Biochemist: The target is an NmrA-like domain-containing protein from Dothideomycetes, and the binder is a nanobody. Residues are numbered straight along each chain.
Target sequence: MYIDFVPSLVGTENIIRGPAGSGRVSIVAREDIARLAAAVLADPDRYVGVTYDVTGREALSMEEIAATIGAARGREVRFYDETVEEAYASREGYGVPGWQLDAWVSTYTAIRSGILAPVSNALEYVTGRAPMTLAEYFGANPE
Starting binder: EVQLVESGGGVVQPGGSLRLSCVASRIIVGEIIMAWYRQTPGNQRDWLATILRGGITGYADSVKGRFTVSRDNAKNTVYLQMNSLRPEDTALYYCRDYSNHYWGQGTLVTVSS

Predicted complex (target, then binder):
């Protein structure tokens, strides 16, 4: 999950909704991914045959993500933990194919499972600078 | 069971200051999201301030610059420092676990001359 898309998750009544439970996700800015890509392309022989897990600097629950958005916007933003059934029902009005609904809902169930929580230092190791946090992103990219 | 006990309310003149305390038991305030709300008679509770696990804070526009939320993890206590108080700040003040499970009993703040 990219930090850049996180503000768009806020729906009506300042609620983010999805079946994430108390799971955590190590979100990362696309700018930081671009920095890694540039560093690798500048010295490709150094990184031949190397695989990195690219993550953000911190693992956040959806409640923490909502609260961070709220802090940046000066208003209360909440997270509603949907069941899987509720998540499909609440998204039916978008008029998208079923595979798109599956993609949206599975992002949250992956968070619930904990598989997106691990944090690596690959970005700092390769680029010399840690990735930005969600709070730092809002400071650099005010909305 | 989780208990949240607010204190520090009282009567103060306009322009004055108060510091509210919220002592928690059976939860660790440094590991969760804590928030302050207030309620005037006949109205819904209004969100005022939030403090996150990492120490990030947020404020409602109506109190930004006048109120400061903080915490002392050693005392398991969250504070609300209220400066430049106005008569419209008169309310019952509550602390809360942000996930809406637990409220304190509230502490009354009255701002009048």
């Amino acid at each position: 999950m990219y930090i850049d898309f996180v503000p768009s998750l806020v729906g009506t009544e300042n609620i983010i909704r999805g079946p994430a439970g108390s799971g955590r996700v190590s979100i990362v800015a696309r700018e930081d991914i671009a920095r890694l890509a540039a560093a690798v392309l500048a010295d490709p022989d150094r990184y031949v045959g190397v695989t990195y897990d690219v993550t953000g600097r911190e693992a956040l629950s959806m409640e923490e993500i909502a609260a961070t958005i709220g802090a940046a916007r000066g208003r209360e933003v909440r997270f509603y933990d949907e069941t899987v059934e509720e998540a499909y029902a609440s998204r039916e009005g978008y008029g998208v194919p079923g595979w798109q609904l599956d993609a949206w809902v599975s992002t949250y169930t992956a968070i619930r499972s904990g598989i997106l929580a691990p944090v690596s230092n690959a970005l700092e190791y390769v680029t010399g600078r840690a990735p930005m946090t969600l709070a730092e992103y809002f400071g650099a990219n005010p909305e | 069971e989780v208990q949240l006990v607010e204190s520090g309310g009282g009567v103060v003149q306009p322009g004055g200051s108060l510091r509210l305390s919220c002592v928690a038991s059976r939860i660790i305030v440094g590991e969760i999201i804590m928030a302050w709300y207030r309620q005037t008679p006949g109205n819904q509770r209004d969100w005022l301030a939030t403090i996150l696990r990492g120490g990030i804070t947020g404020y409602a526009d109506s109190v930004k610059g006048r109120f400061t939320v903080s915490r002392d993890n050693a005392k398991n206590t969250v504070y609300l420092q209220m400066n430049s108080l106005r008569p419209e700040d008169t309310a019952l003040y509550y602390c809360r676990d942000y996930s809406n499970h637990y409220w304190g009993q509230g502490t009354l703040v009255t701002v009048s001359s």
How does this starting design sit?

Structural biologist: It is modelled against a target surface rich in charge. From CDR1, the binder's I33 rests against the target's E63, E64 and A67. In CDR2, L52 covers A67 and T68, I56 meets A135, and R53 forms a salt bridge with E64 while lying near the like-charged R24. Framework residue Y37 hydrogen-bonds to E76, and W47 lies over G74, R75 and E76. In CDR3, Y98 packs against A67, E76 and R78 and hydrogen-bonds to the backbones of V77 and R78. Keep in mind that the structures and the outcomes alike are computed predictions; no experiment has checked them.

Biochemist: This design is our first reference. Evaluate a double mutant in CDR2, L52F with G58A. L52 covers A67 and T68, and G58 just reaches A71.

Structural biologist: It probably underperforms the reference, by a wide margin. The model no longer places either new side chain reliably, so the L52 contacts can't be counted on. Added bulk may be the problem, but the pair alone can't say which replacement is at fault. The reference stays.

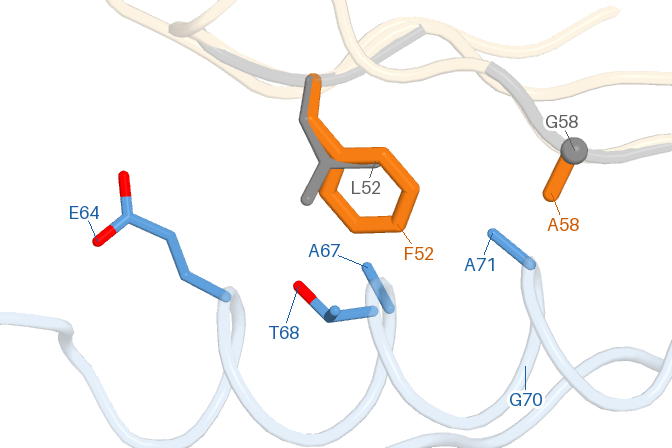
L52F and G58A laid onto the earlier pose, with the old side chains gray, the new ones orange and target residues, including A67, T68 and A71, blue. In every panel, a dashed line is a polar contact in that particular model; the description keeps to bonds found in a majority of the models.

Biochemist: In terms of binding, is G30S an improvement or a regression? G30 is in CDR1 and has no steady contact with the target.

Structural biologist: Neither; it is predicted to perform on par. S30 finds no steady partner either. Elsewhere, Y98 loses its packing on E76, and R96 moves away from the like-charged R78. A small polar side chain off the target would plausibly change little. The reference is unchanged.

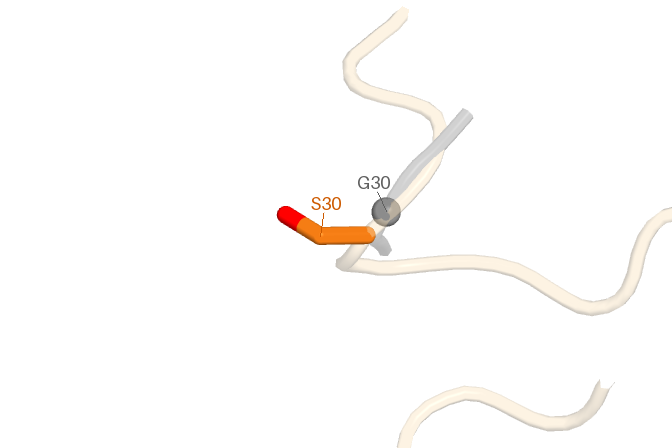
G30S in CDR1, with no target residue close enough to be drawn.

Biochemist: Is I33N expected to increase affinity? It puts a polar side chain where I33 packs on E63, E64 and A67.

Structural biologist: No; no change is expected. N33 keeps only a slight touch on E63 and E64, and W47 and L52 each lose a contact. In return, Y98 hydrogen-bonds to E76 and packs on E63, and the backbone of D61 bonds with that of G74. The gains elsewhere may offset the losses. I33 stays in the reference.

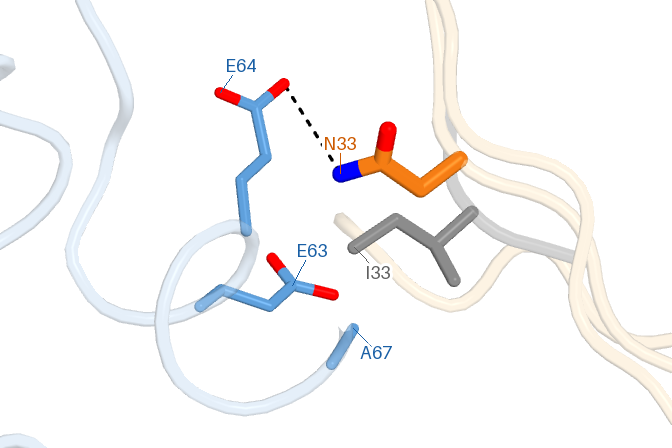
I33N in CDR1, beside target residues E63, E64 and A67.

Biochemist: Can the G58W mutant out-bind the reference? It places a large aromatic side chain beside A71.

Structural biologist: No, it is predicted to fall far short. W58 has no dependable position in the model. Tryptophan is probably too big for a spot where glycine only grazes the target. G58 stays.

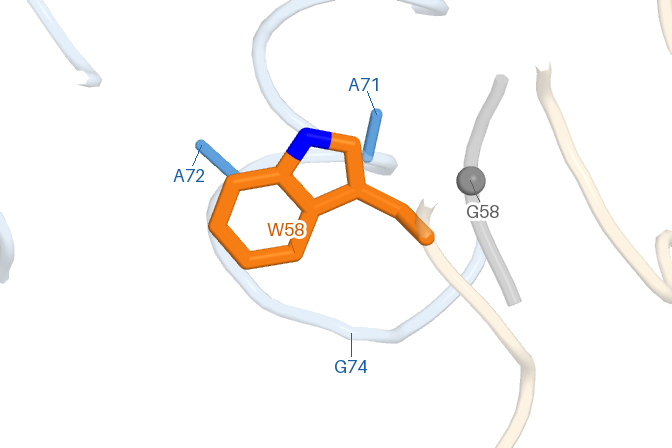
G58W in CDR2, near target residues A71, A72 and G74.

Biochemist: Evaluate S99E. S99 is in CDR3 and makes only light contact with E63.

Structural biologist: It probably matches the reference. E99 packs more fully on E63 but also comes close to E64. Placing an acid among acids likely cancels what the extra contact offers. The replacement isn't carried forward.

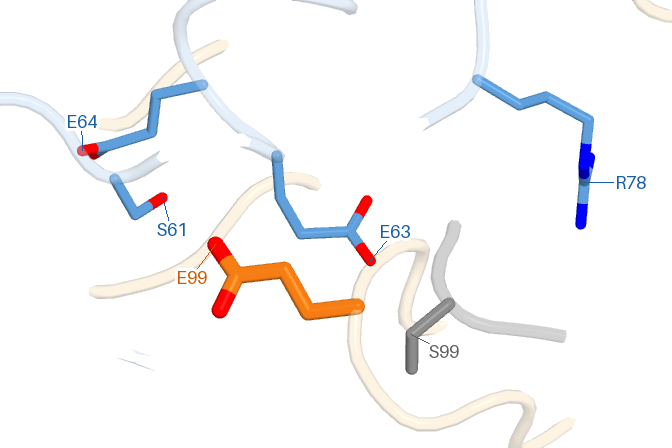
S99E in CDR3, near target residues S61, E63, E64 and R78.

Biochemist: Is G58A, now on its own, an improvement or a regression? It adds a single methyl group next to A71.

Structural biologist: A regression, by prediction, though a less severe one than the double mutant with L52F. A58 isn't settled in the model, which suggests that even a methyl is unwelcome here. The reference keeps G58.

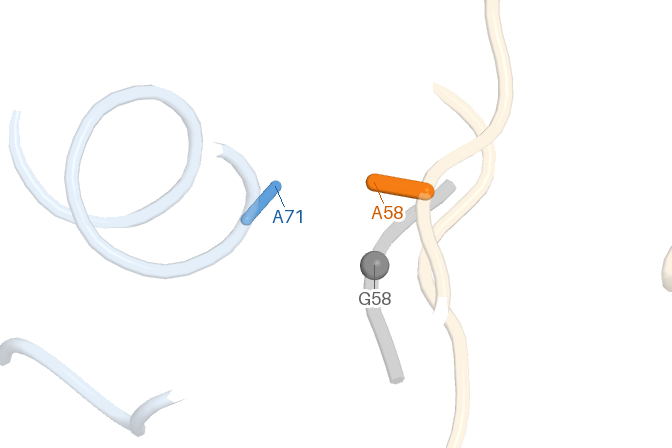
G58A in CDR2, beside target residue A71.

Biochemist: Is G58D expected to increase affinity? This time the side chain at that position is charged.

Structural biologist: No; a large decrease is expected. D58 has no trustworthy placement. Alanine, aspartate and tryptophan all lose here, so the shared problem is probably size rather than charge. G58 remains.

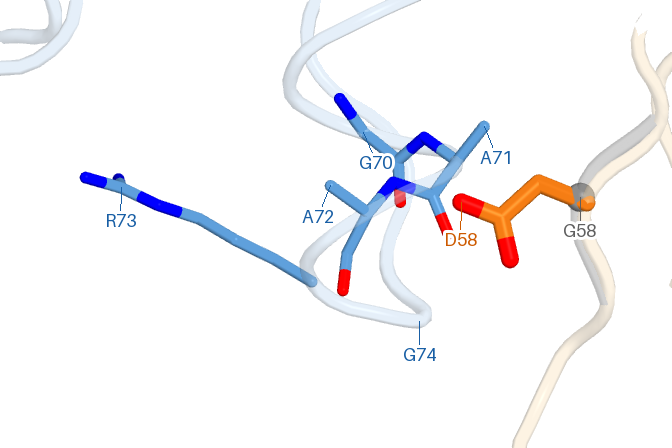
G58D laid onto the earlier pose, near target residues G70, A71, A72, R73 and G74.

Biochemist: Can R53L out-bind the reference? It removes the CDR2 arginine that pairs with E64 and sits near R24.

Structural biologist: No, the prediction is a tie. L53 only brushes L60, and the salt bridge is gone. The whole pose shifts, though: H101 now hydrogen-bonds to E63 and packs on it, and W47 reaches A71, while Y98 leaves E76. Those new contacts may make up for the lost charge pair. R53 stays in the reference.

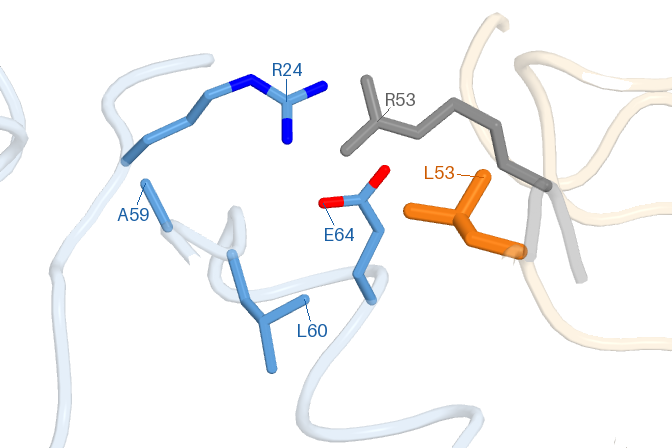
R53L in CDR2, near target residues R24, A59, L60 and E64.

Biochemist: Evaluate Y98P, which replaces the CDR3 tyrosine that packs on A67, E76 and R78.

Structural biologist: It probably underperforms the reference. P98 can't be placed with confidence, and proline has neither the aromatic ring nor the hydroxyl that tyrosine uses to bond to the backbone of V77. Y98 stays.

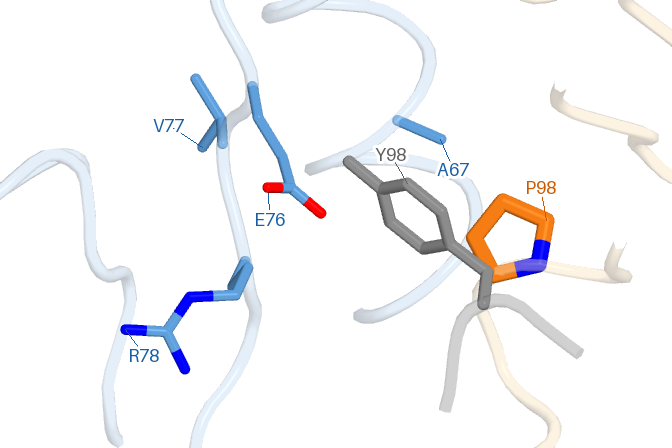
Y98P in CDR3, near target residues A67, E76, V77 and R78.

Biochemist: Is G55D an improvement or a regression? G55 is in CDR2, with no steady contact to the target.

Structural biologist: An improvement, by prediction. D55 makes no steady contact either, and the one listed change is that Y98 stops packing on E76. The contacts don't explain the gain. D55 is carried forward, so the reference now contains G55D.

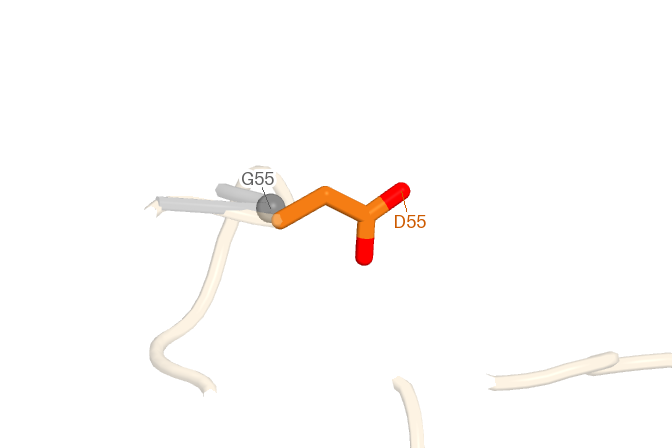
G55D in CDR2, with the old binder laid onto the new pose and no target residue close enough to be drawn.

Biochemist: On that background, is Y59D expected to increase affinity? Y59 is in CDR2 and lightly touches G74.

Structural biologist: No; no change is expected. D59 makes similarly light contact with A71 and G74, and Y98 adds packing on E63. A side chain with so little contact probably contributes little whichever residue is there. Y59 stays.

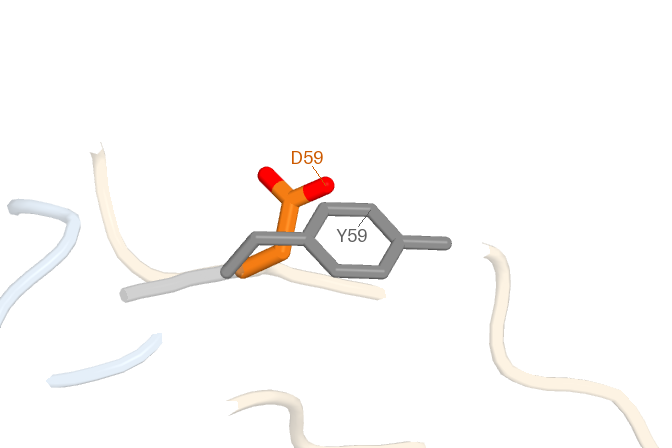
Y59D in CDR2, with no target residue close enough to be drawn.

Biochemist: Can Y98K out-bind the reference? In the current reference, Y98 packs on A67, and lysine would bring a positive charge.

Structural biologist: No, it is predicted to fall short. K98 does form a salt bridge with E76, and I33 packs on E63, but the contact with A67 goes and L52 leaves T68. The charge pair probably doesn't repay the loss of the aromatic ring. Y98 stays.

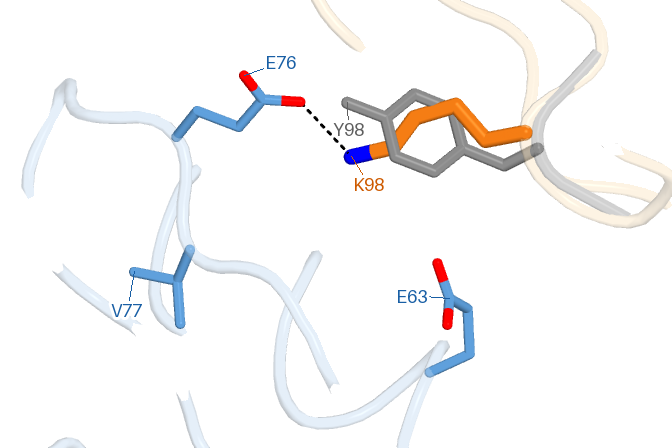
Y98K in CDR3, with the old binder laid onto the new pose, near target residues E63, E76 and V77.

Biochemist: Evaluate a CDR1 double mutant, I28S with G30S. Neither position has a steady contact with the target.

Structural biologist: It probably outperforms the reference. Neither serine gains a steady contact, so the interface offers no explanation. G30S alone made no difference on the starting design, but I28S hasn't been tried alone, so the credit can't be divided. Both serines join the reference, alongside D55.

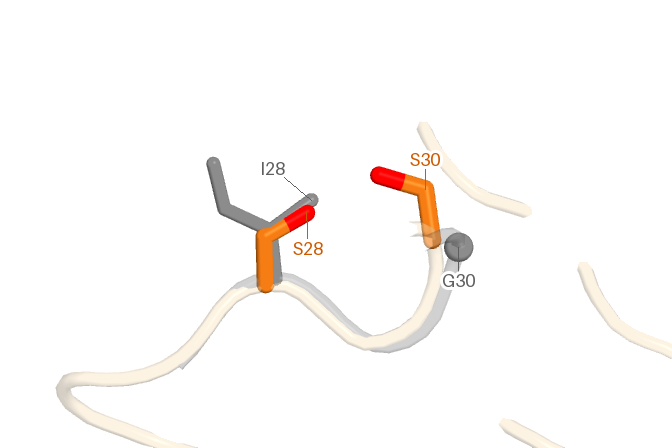
I28S and G30S in CDR1, with no target residue close enough to be drawn.

Biochemist: Is I32S an improvement or a regression? I32 is also in CDR1 and has no steady contact with the target.

Structural biologist: An improvement, by prediction. S32 doesn't engage the target either. Perhaps a polar side chain simply suits a position where a greasy one has nothing to pack on, but the contacts can't confirm that. S32 is carried forward too.

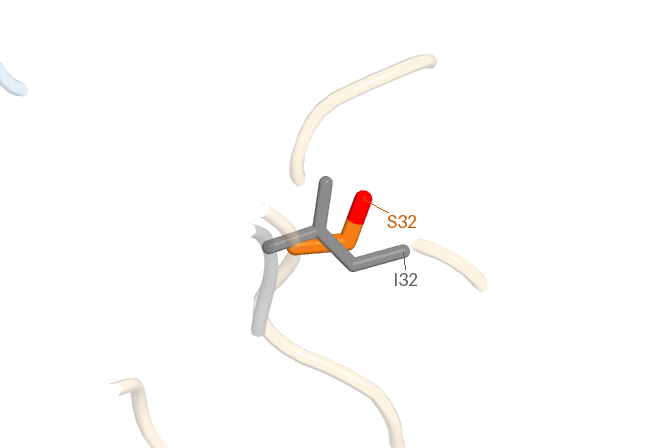
I32S in CDR1, with no target residue close enough to be drawn.

Biochemist: Is the pair I33R and L52I expected to increase affinity? I33 now packs on E64, and L52 on T68.

Structural biologist: No; a large decrease is expected. Neither new side chain is placed reliably. An arginine near E63 and E64 sounds favorable on charge, so the contacts don't explain the size of the drop, and the pair doesn't show which replacement causes it. I33 and L52 stay.

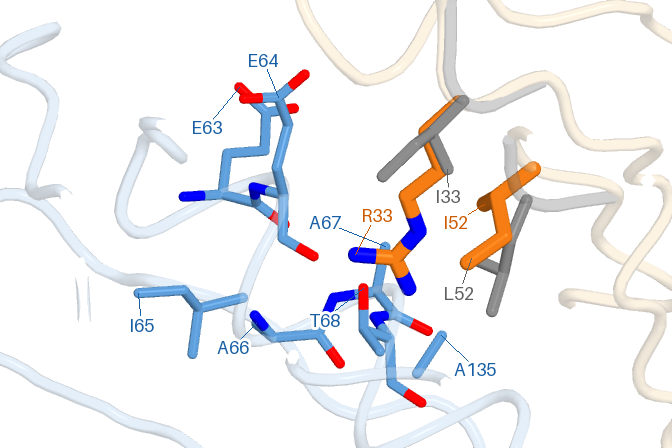
I33R and L52I laid onto the earlier pose, near target residues including E63, E64, A67 and T68.

Biochemist: Can S99R out-bind the reference? S99 now hydrogen-bonds to E64, and its backbone bonds to R24.

Structural biologist: No, it is predicted to tie. R99 forms a salt bridge with E64 and hydrogen-bonds to the backbone of A59, but it also crowds the like-charged R24. Meanwhile R53 loses its own salt bridge with E64. One arginine seems to take over the other's job, with no net gain. S99 stays.

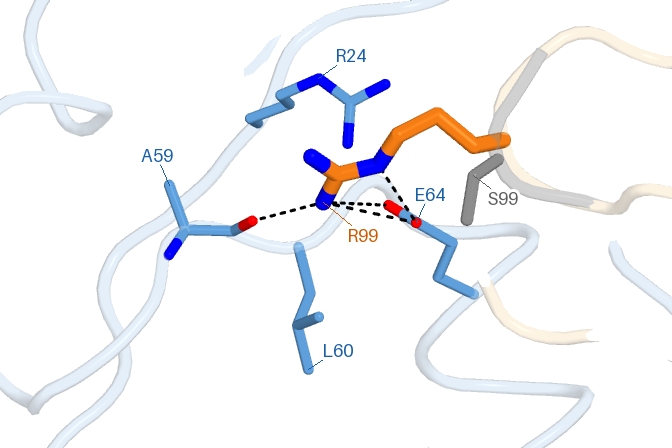
S99R in CDR3, near target residues R24, A59, L60 and E64.

Biochemist: Evaluate I33G, which removes the side chain that packs on E64.

Structural biologist: It probably underperforms the reference, and badly. G33 has no confident placement, and glycine has no side chain to cover E64. The reference keeps I33.

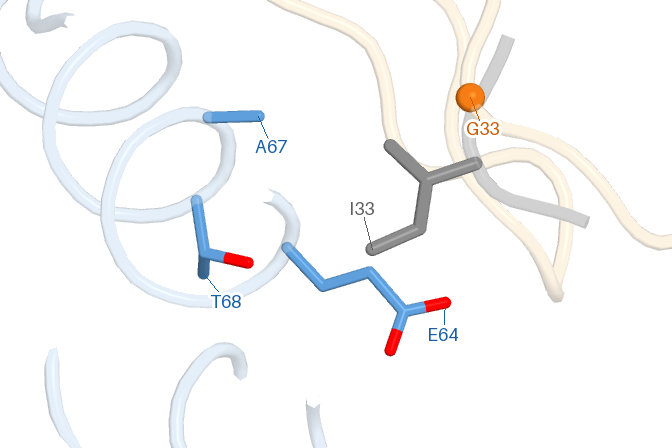
I33G in CDR1, near target residues E64, A67 and T68.

Biochemist: So which design is the overall best?

Structural biologist: The one carrying G55D, I28S, G30S and I32S. It is predicted to be far better than the start, though confidence in its modelled interface is only moderate.
Final binder: EVQLVESGGGVVQPGGSLRLSCVASRISVSESIMAWYRQTPGNQRDWLATILRGDITGYADSVKGRFTVSRDNAKNTVYLQMNSLRPEDTALYYCRDYSNHYWGQGTLVTVSS

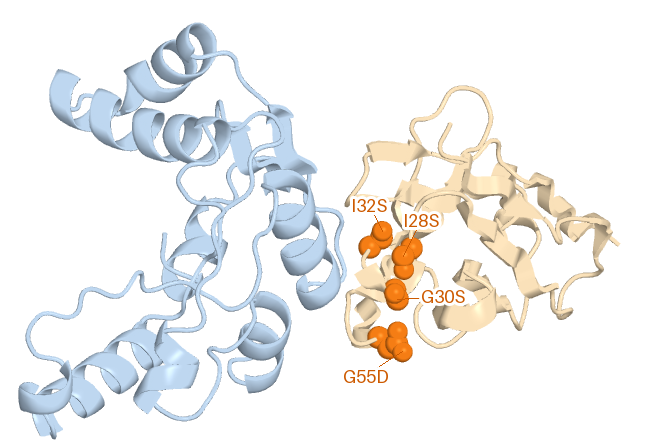
The whole final complex, with the target pale blue, the binder pale orange and the side chains that differ from the start shown as orange spheres.

Biochemist: What does this target want from a binder?

Structural biologist: The predictions favor a greasy and aromatic core with polar partners around it. In the final model, I33 packs on E64, L52 on T68, I56 on A135, and W47 across A71, G74, R75 and E76. Y98 packs on E63 and A67. At 33, keep a real side chain: asparagine was tolerated in the starting design, while glycine lost badly in a later one. At 98, keep the tyrosine, since both proline and lysine lost. At 52, leucine is the safe choice, though its replacements were only tried alongside others.

The target's acids call for basic or hydrogen-bonding partners. R53 pairs with E58 and E64, R96 with E63, Y37 bonds to E76, and S99 and H101 bond to E64 and E63. Not all of these are essential: leucine at 53 tied, as did glutamate and arginine at 99. Y37, W47, I56, R96 and H101 were never varied, so their importance is inferred from contacts alone.

Above all, leave G58 bare, because every side chain tried there lost. Away from the contacts, D55 and the serines at 28, 30 and 32 are favored, for reasons the interface doesn't reveal, and the separate shares of S28 and S30 remain open.